# Side-chain substitutions in a nanobody against a Roseburia DUF4265 protein

The target is a DUF4265 domain-containing protein from unclassified Roseburia: MKQQSKPKKSKKENNHMPGDWLYFAPENVTVRHIFDVLTNANDDTITASYEVEIWENAGVLEVGLSDGATLDIEQTEIPAKDEITAAFAKEHGCECVFLVTIKPEEFDIAKNAMQKIVASLGGLFCGDTEDFTPVL

We start from this nanobody, numbered sequentially along its chain: EVQLVESGGGLVQPGGSLRLSCAASGYPFSELELGWYRQAPGKGREFVAAIRTDGKTKYADSVKGRFTISRDNSKNTVYLQMNSLRAEDTAVYYCAAGRPGDPGYSYWGQGTQVTVSS

This is the structural model for those sequences.
């Protein structure tokens, strides 16, 4: 088991952010939905900074960010024995989970994409830690 | 009824190479998206590589630079070239196929054993 991460005081640098995240999403969210959010030409808040490649069979989305940074999103399942993760998802009204990988030093660049996904599809991003911290 | 038959597994030394093949039938092969997964004893099934109908490829980080997925539409076959093999690559390797745009792979082979040991 991961060692419990104590909450850090606010104002810490972004280089303390985890590289492994979870996106808990409402029911029926797929990588296609996320793709559509990030590539929606009708959304004035999205510039052409996202180069998004979708792998629908594998359930993977590769998000190219500015400066060569990347955000990888993979649809996954909550293991049947993981009652803690299942309870967390249910508590937040979420039925889909995605493993999200970013380099910690690239978090500021990825944050805008993550916020856009939540604004459009709901759910929450959280660290892949025992207590699901930090929450974005 | 898509059918997938893997072959080419076997015993190989660490640092060695092996080429897996997966022959597909029962659907137009050029319209299939293909992938390879593996399952080690006592572990869950793990993504290895994927190739789309347009030829683009994706690899798991653990195999990137060592493994190459390819397809030959004239032979209805997808390949996995495995180089610089390590003991941790020991697993049953499964071929998977799906239609473009479908979530998940709907068709799976029976698997072929790869064993890397000194």
């Amino acid at each position: 088991m991961k060692q419990q991460s104590k909450p850090k005081k606010s104002k810490k640098e972004n280089n303390h952010m985890p590289g492994d995240w979870l996106y808990f999403a409402p029911e029926n969210v797929t990588v296609r939905h996320i793709f559509d959010v990030l590539t929606n030409a009708n959304d004035d808040t999205i510039t052409a900074s996202y180069e998004v490649e979708i792998w629908e069979n594998a359930g993977v989305l590769e998000v190219g960010l500015s400066d060569g940074a990347t955000l990888d999103i993979e649809q996954t399942e909550i293991p049947a024995k993981d009652e803690i993760t299942a309870a967390f998802a249910k508590e937040h009204g979420c039925e889909c989970v995605f493993l999200v990988t970013i380099k910690p030093e690239e978090f500021d660049i990825a944050k805008n994409a993550m916020q856009k996904i939540v604004a459009s599809l709901g759910g929450l991003f959280c660290g892949d830690t025992e207590d699901f911290t930090p929450v974005l | 009824e898509v059918q997938l038959v893997e072959s080419g597994g076997g015993l190989v030394q660490p640092g060695g190479s092996l080429r897996l093949s997966c022959a597909a039938s029962g659907y137009p092969f050029s319209e299939l998206e293909l992938g390879w997964y593996r399952q080690a004893p006592g572990k869950g099934r793990e993504f290895v590589a994927a190739i789309r109908t347009d030829g683009k490829t994706k690899y798991a980080d653990s195999v990137k630079g060592r493994f190459t997925i390819s397809r030959d539409n004239s032979k209805n076959t997808v390949y996995l070239q495995m180089n610089s093999l390590r003991a941790e690559d020991t697993a049953v390797y499964y071929c998977a196929a799906g239609r473009p745009g479908d979530p998940g792979y709907s068709y799976w082979g029976q698997g072929t054993q790869v064993t890397v040991s000194s």

Every structure and effect on binding here is a computed estimate, and none has been measured.

## Trial 1

We begin with three binder substitutions: K56F, R99K and G101S. K56, in CDR2, forms a salt bridge with target E53 and rests against W55. In CDR3, the R99 backbone hydrogen-bonds to target N57, and G101 grazes E56.

With these changes, the binder is predicted to hold the target far more loosely. No reliable pose emerges. Phenylalanine cannot keep the salt bridge, but we cannot separate the three effects.

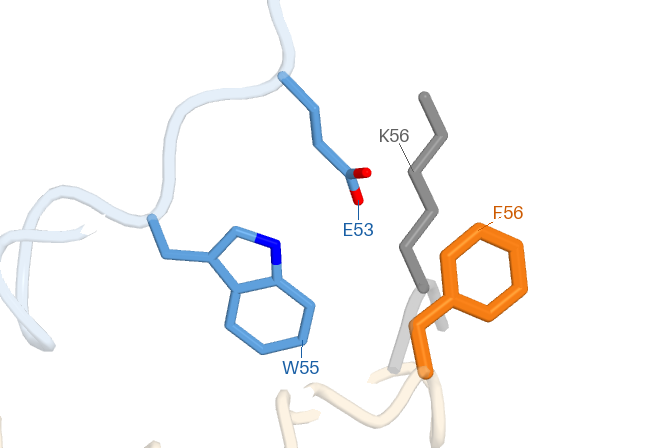
K56F beside target E53 and W55, with the old side chain gray, the new one orange and target residues blue. The close-ups each come from a single predicted structure, whose polar contacts are dashed; only those that persist from model to model count as bonds in the text.

## Trial 2

G98R replaces a CDR3 glycine that just brushes target N57.

Predicted engagement falls far below that of the starting design. The binder cannot be placed with confidence, and arginine may simply be too large for this spot.

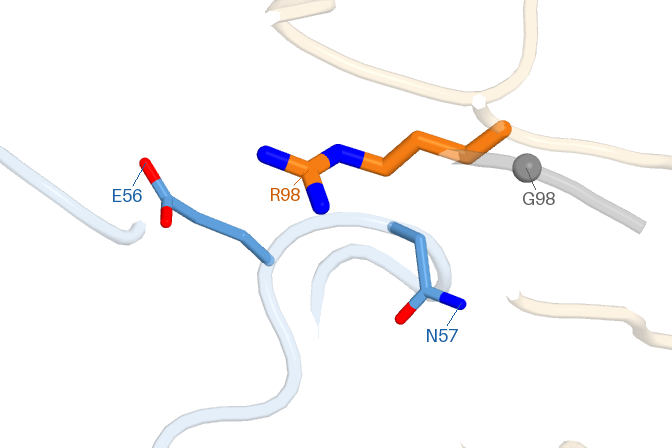
G98R with target E56 and N57.

## Trial 3

Next we combine I51Y, G101Y and P103G. The old residues make only glancing contact, I51 in CDR2 with target W55, and the CDR3 pair with E56.

For this variant, modelled association is strongly disfavored relative to the start. Its pose is uncertain. Adding two rings and removing a rigid proline could reshape the loops.

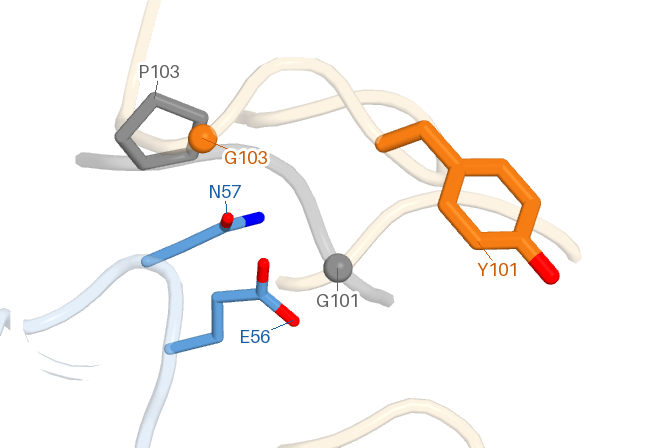
P103G and G101Y with target E56 and N57.

## Trial 4

D102Y changes a CDR3 aspartate whose backbone hydrogen-bonds to target N57.

Against the best design so far, still our starting sequence, the variant is at a predicted disadvantage. Tyrosine could in principle keep a backbone bond, and without a trustworthy pose the cause stays open.

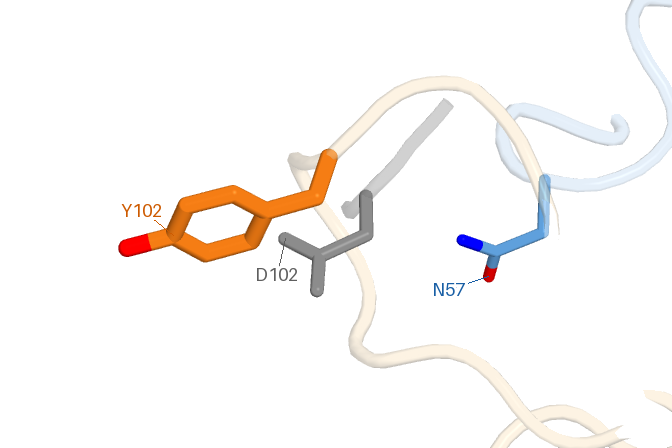
D102Y with target N57.

## Trial 5

Now consider R52S, in CDR2. The arginine forms a salt bridge with target E53, hydrogen-bonds to the I54 backbone and lies against W55.

With R52S in place, predicted binding is stronger, and we carry it forward. Serine keeps only the W55 contact, while binder K56 now leans on target E53. Perhaps removing a bulky, like-charged neighbor lets that lysine settle.

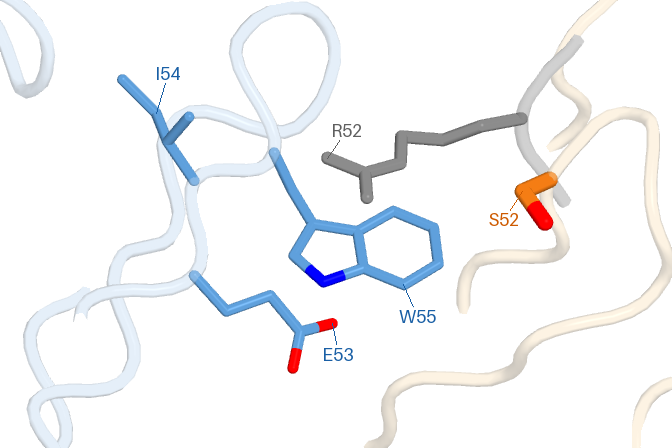
R52S with target E53, I54 and W55.

## Trial 6

D102F puts phenylalanine in place of the aspartate, which holds target N57 through backbone hydrogen bonds.

Computed binding is essentially unaltered, so we keep D102. The backbone-to-backbone bond with N57 survives, although binder G104 loses its bond to target E56 and K56 its packing against E53. The carboxylate seems dispensable, but the contacts don't explain why tyrosine fares worse.

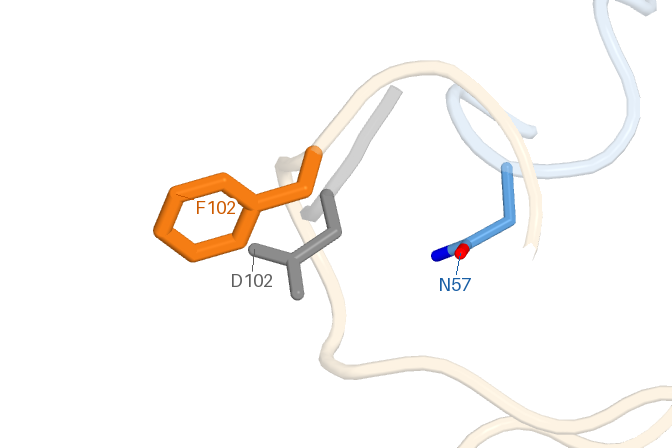
D102F with target N57.

## Trial 7

Here R99K comes alone, at a residue whose backbone bonds to target N57.

Once lysine goes in, the binder is expected to bind much more loosely. No dependable pose is found. The charge is unchanged, so arginine's shape or hydrogen bonding may be supporting CDR3.

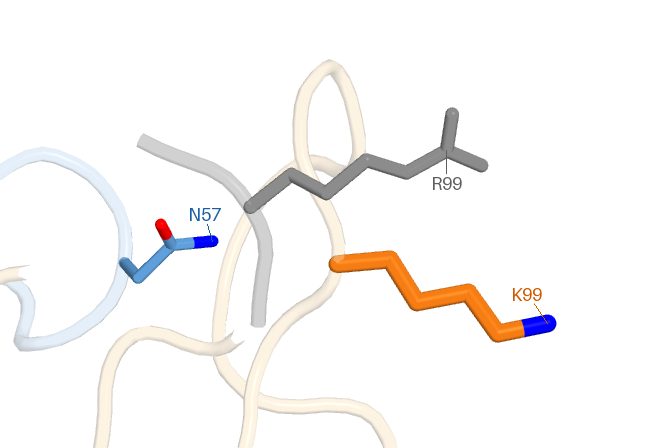
R99K with target N57.

## Trial 8

E33L takes us to CDR1, where the glutamate only skims target N57.

The predicted effect is sharply reduced engagement relative to the best design so far. With no clear pose, we can only suspect that a polar group is needed beside N57 or within the binder.

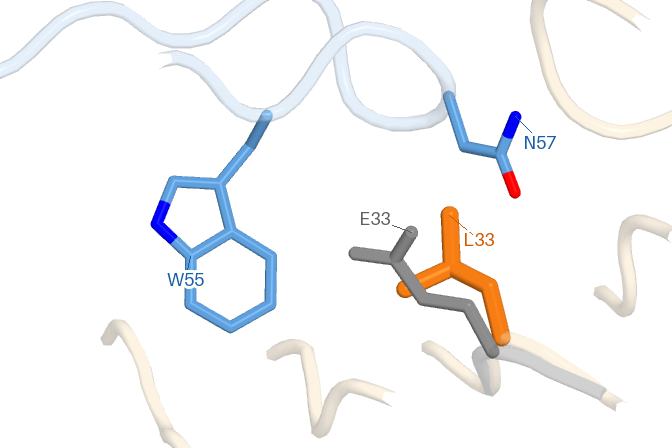
E33L laid onto the earlier design's pose, with target W55 and N57.

## Trial 9

K58L replaces a CDR2 lysine that lies across target W55 and V60 and forms a salt bridge with E62.

Modelled association is on par with the best design so far, and K58 stays. Leucine touches all three residues without the salt bridge. Elsewhere, binder Y37 loses its hydrogen bond to the target A58 backbone, and F47 and K56 lose some packing. Nonpolar contact may offset these losses.

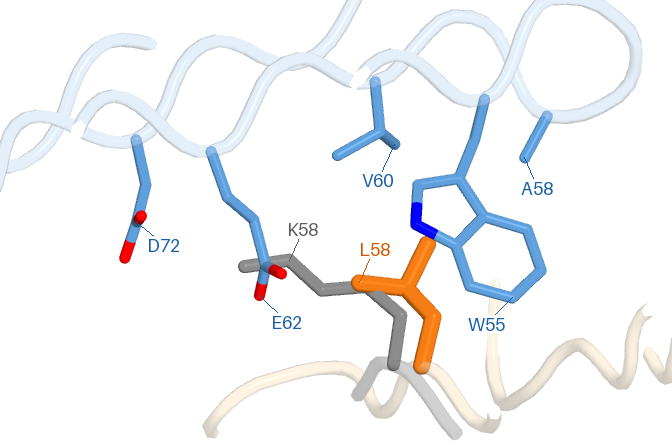
K58L with target W55, A58, V60, E62 and D72.

## Trial 10

S52T, K56R and D102R arrive together. Binder S52 and K56 both touch target W55, K56 pairs with E53, and the D102 backbone bonds to N57.

The predicted advantage goes to the best design so far, by a wide margin. The variant has no settled pose. Extra bulk near W55 or the charge reversal in CDR3 could be responsible.

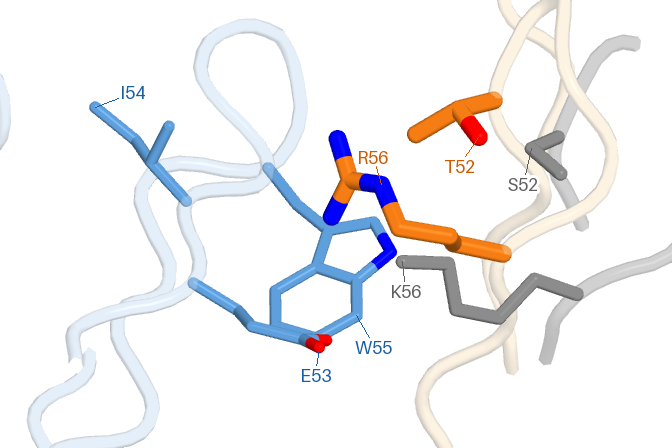
K56R and S52T with target E53, I54 and W55.

## Trial 11

T57F enlarges a CDR2 residue at the fringe of target W55.

With phenylalanine there, predicted binding is about the same, and we retain T57. The ring hardly reaches W55, so it probably adds little. Binder K56 loses its salt bridge and packing with target E53, suggesting that this pairing is not essential.

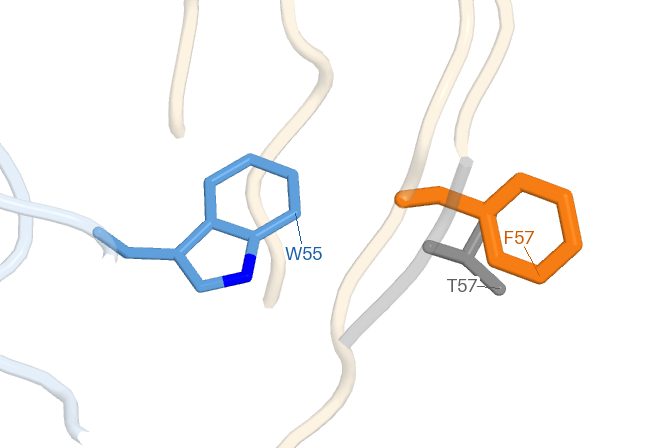
T57F with target W55.

## Trial 12

A50L lengthens a small CDR2 side chain that sits against target W55.

Computed binding comes out weaker. Leucine reaches target W55 and A58, but the pose shifts. Binder E33 gains hydrogen bonds to the target backbone from E56 to A58, while framework Y37 lets go of A58, and F47 of A58 and V60. The extra bulk probably pries the framework away.

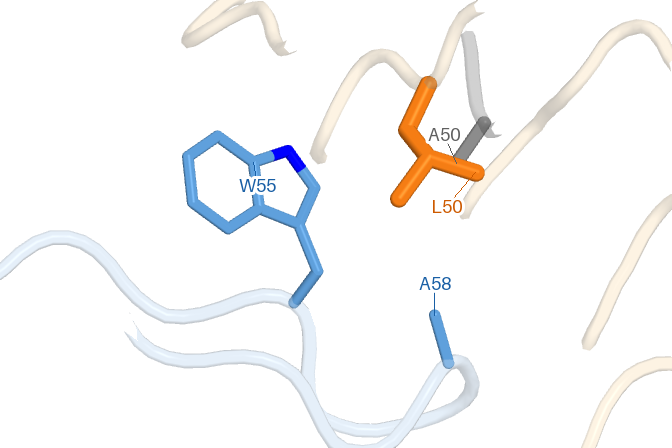
A50L with target W55 and A58.

## Trial 13

Y105L removes a CDR3 ring that rests on target N57 and A58.

After this change, the binder is predicted to grip far more loosely. We get no credible pose, and leucine presumably cannot replace the broad, flat surface of tyrosine.

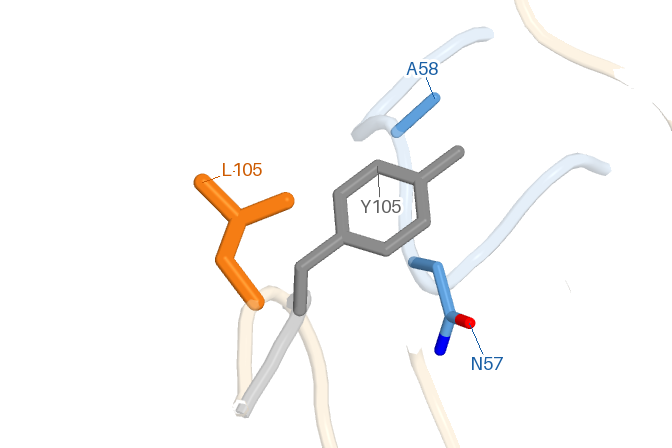
Y105L laid onto the earlier design's pose, with target N57 and A58.

## Trial 14

A50I swaps the alanine against target W55 for isoleucine.

Modelled engagement is greatly reduced relative to the best design so far. The binder's placement is unresolved. As with leucine, space seems limiting, and branching near the backbone may be harder still to accommodate.

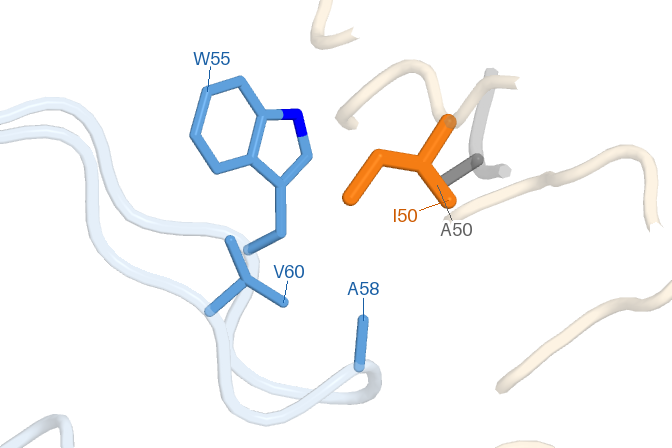
A50I with target W55, A58 and V60.

## Trial 15

K58V shortens the lysine that covers target W55 and V60 and pairs with E62.

Predicted association is favored over the best design so far, so K58V joins R52S. Valine touches W55 and E62, and binder K64 takes over the E62 salt bridge. Since leucine only ties, the gain may reflect valine's compact shape and this new pairing more than hydrophobicity alone.

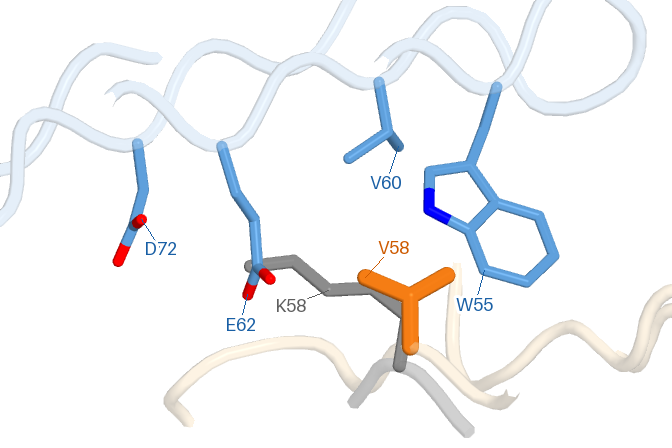
K58V with target W55, V60, E62 and D72.

## Trial 16

Now we combine P28I, S52K and G104S. P28, in CDR1, has no steady target contact. S52 touches target W55, and G104 bonds backbone to backbone with E56 and N57.

Against the best design so far, the variant has the predicted advantage, and we keep all three. K52 restores the E53 salt bridge and I54 backbone bond while lying along E53 and W55. I28 makes no steady contact, and S104 only grazes its partners. Binder V58 gains target V60, while A50 and K56 ease off W55 and Y37 loses its bond to A58. Lysine may supply arginine's contacts with less bulk, but no substitution is isolated here.

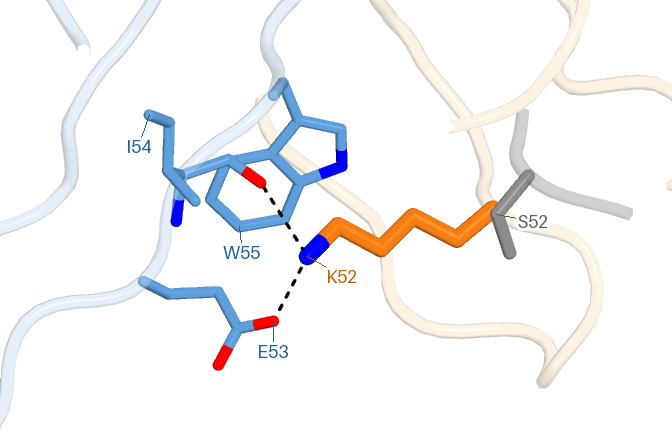
S52K with target E53, I54 and W55.

## Trial 17

A50P, T57V and G101M all alter light contacts: A50 with target W55 and A58, T57 with W55 and E62, and G101 with E56 and N57.

With these in place, predicted binding is far weaker. P50 presses on W55 and A58, M101 reaches target R32, and V57 stays peripheral. However, binder D54 approaches the like-charged target E53, and binder D61, K64 and Y105 lose target T101, D72 and A58, respectively. Those costs plausibly outweigh the new packing.

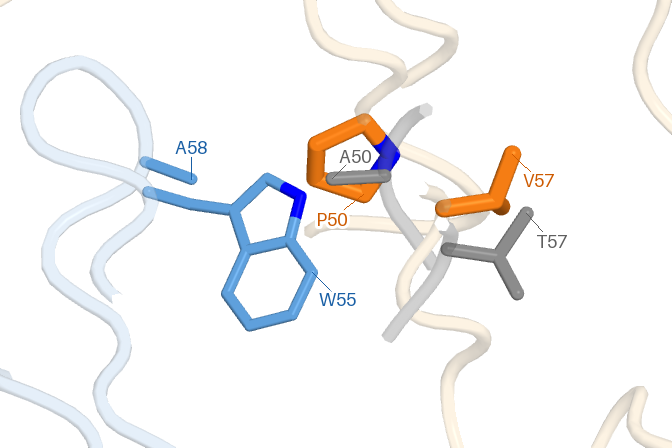
A50P and T57V with target W55 and A58.

## Trial 18

Consider E33F, K52G and V58F. Binder E33 brushes target N57, K52 engages E53, I54 and W55, and V58 sits on W55 and V60.

Computed binding is much weaker, with no convincing pose. Glycine cannot make lysine's side-chain contacts, and either ring might crowd the site, so we cannot assign blame.

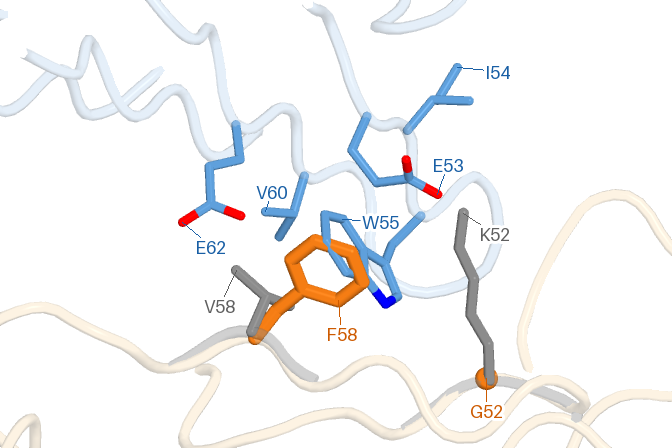
V58F and K52G laid onto the earlier design's pose, with target E53, I54, W55, V60 and E62.

## What this target wants

The best design overall comes from trial 16 and carries P28I, R52K, K58V and G104S relative to the start: EVQLVESGGGLVQPGGSLRLSCAASGYIFSELELGWYRQAPGKGREFVAAIKTDGKTVYADSVKGRFTISRDNSKNTVYLQMNSLRAEDTAVYYCAAGRPGDPSYSYWGQGTQVTVSS

It is predicted to bind far better than the starting design, with moderate confidence in the modelled interface.

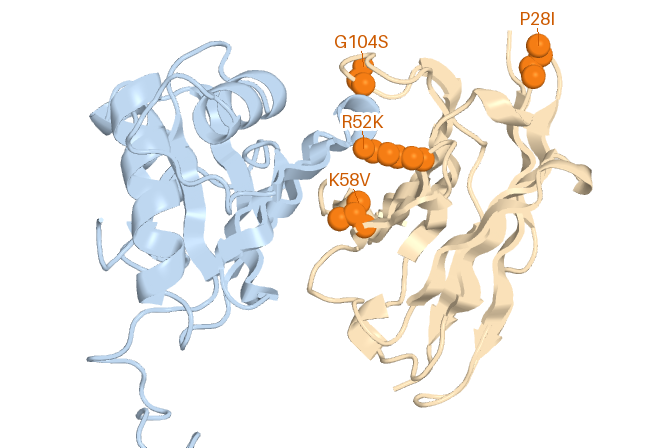
The final complex, with the target pale blue, the binder pale orange and side chains that differ from the start as orange spheres.

The predictions favor a binder that covers the target from E53 to V60. In CDR2, they favor a compact valine at 58 against target W55 and V60. At 52, serine beats arginine, and lysine, reaching E53, I54 and W55, belongs to the best combination. Binder K56 and K64 supply positive charges for target E53 and D72, while framework F47 lays an aromatic ring on A58, V60 and E74.

In CDR3, the backbones of R99 and D102 hold target N57, and Y105 covers N57 and A58. The predictions favor keeping arginine at 99 and tyrosine at 105, whereas 102 tolerates phenylalanine but not tyrosine.

They disfavor larger side chains at binder A50, arginine at G98 and leucine at E33. The last two positions scarcely meet the target, so a light contact does not mean a residue is free to change.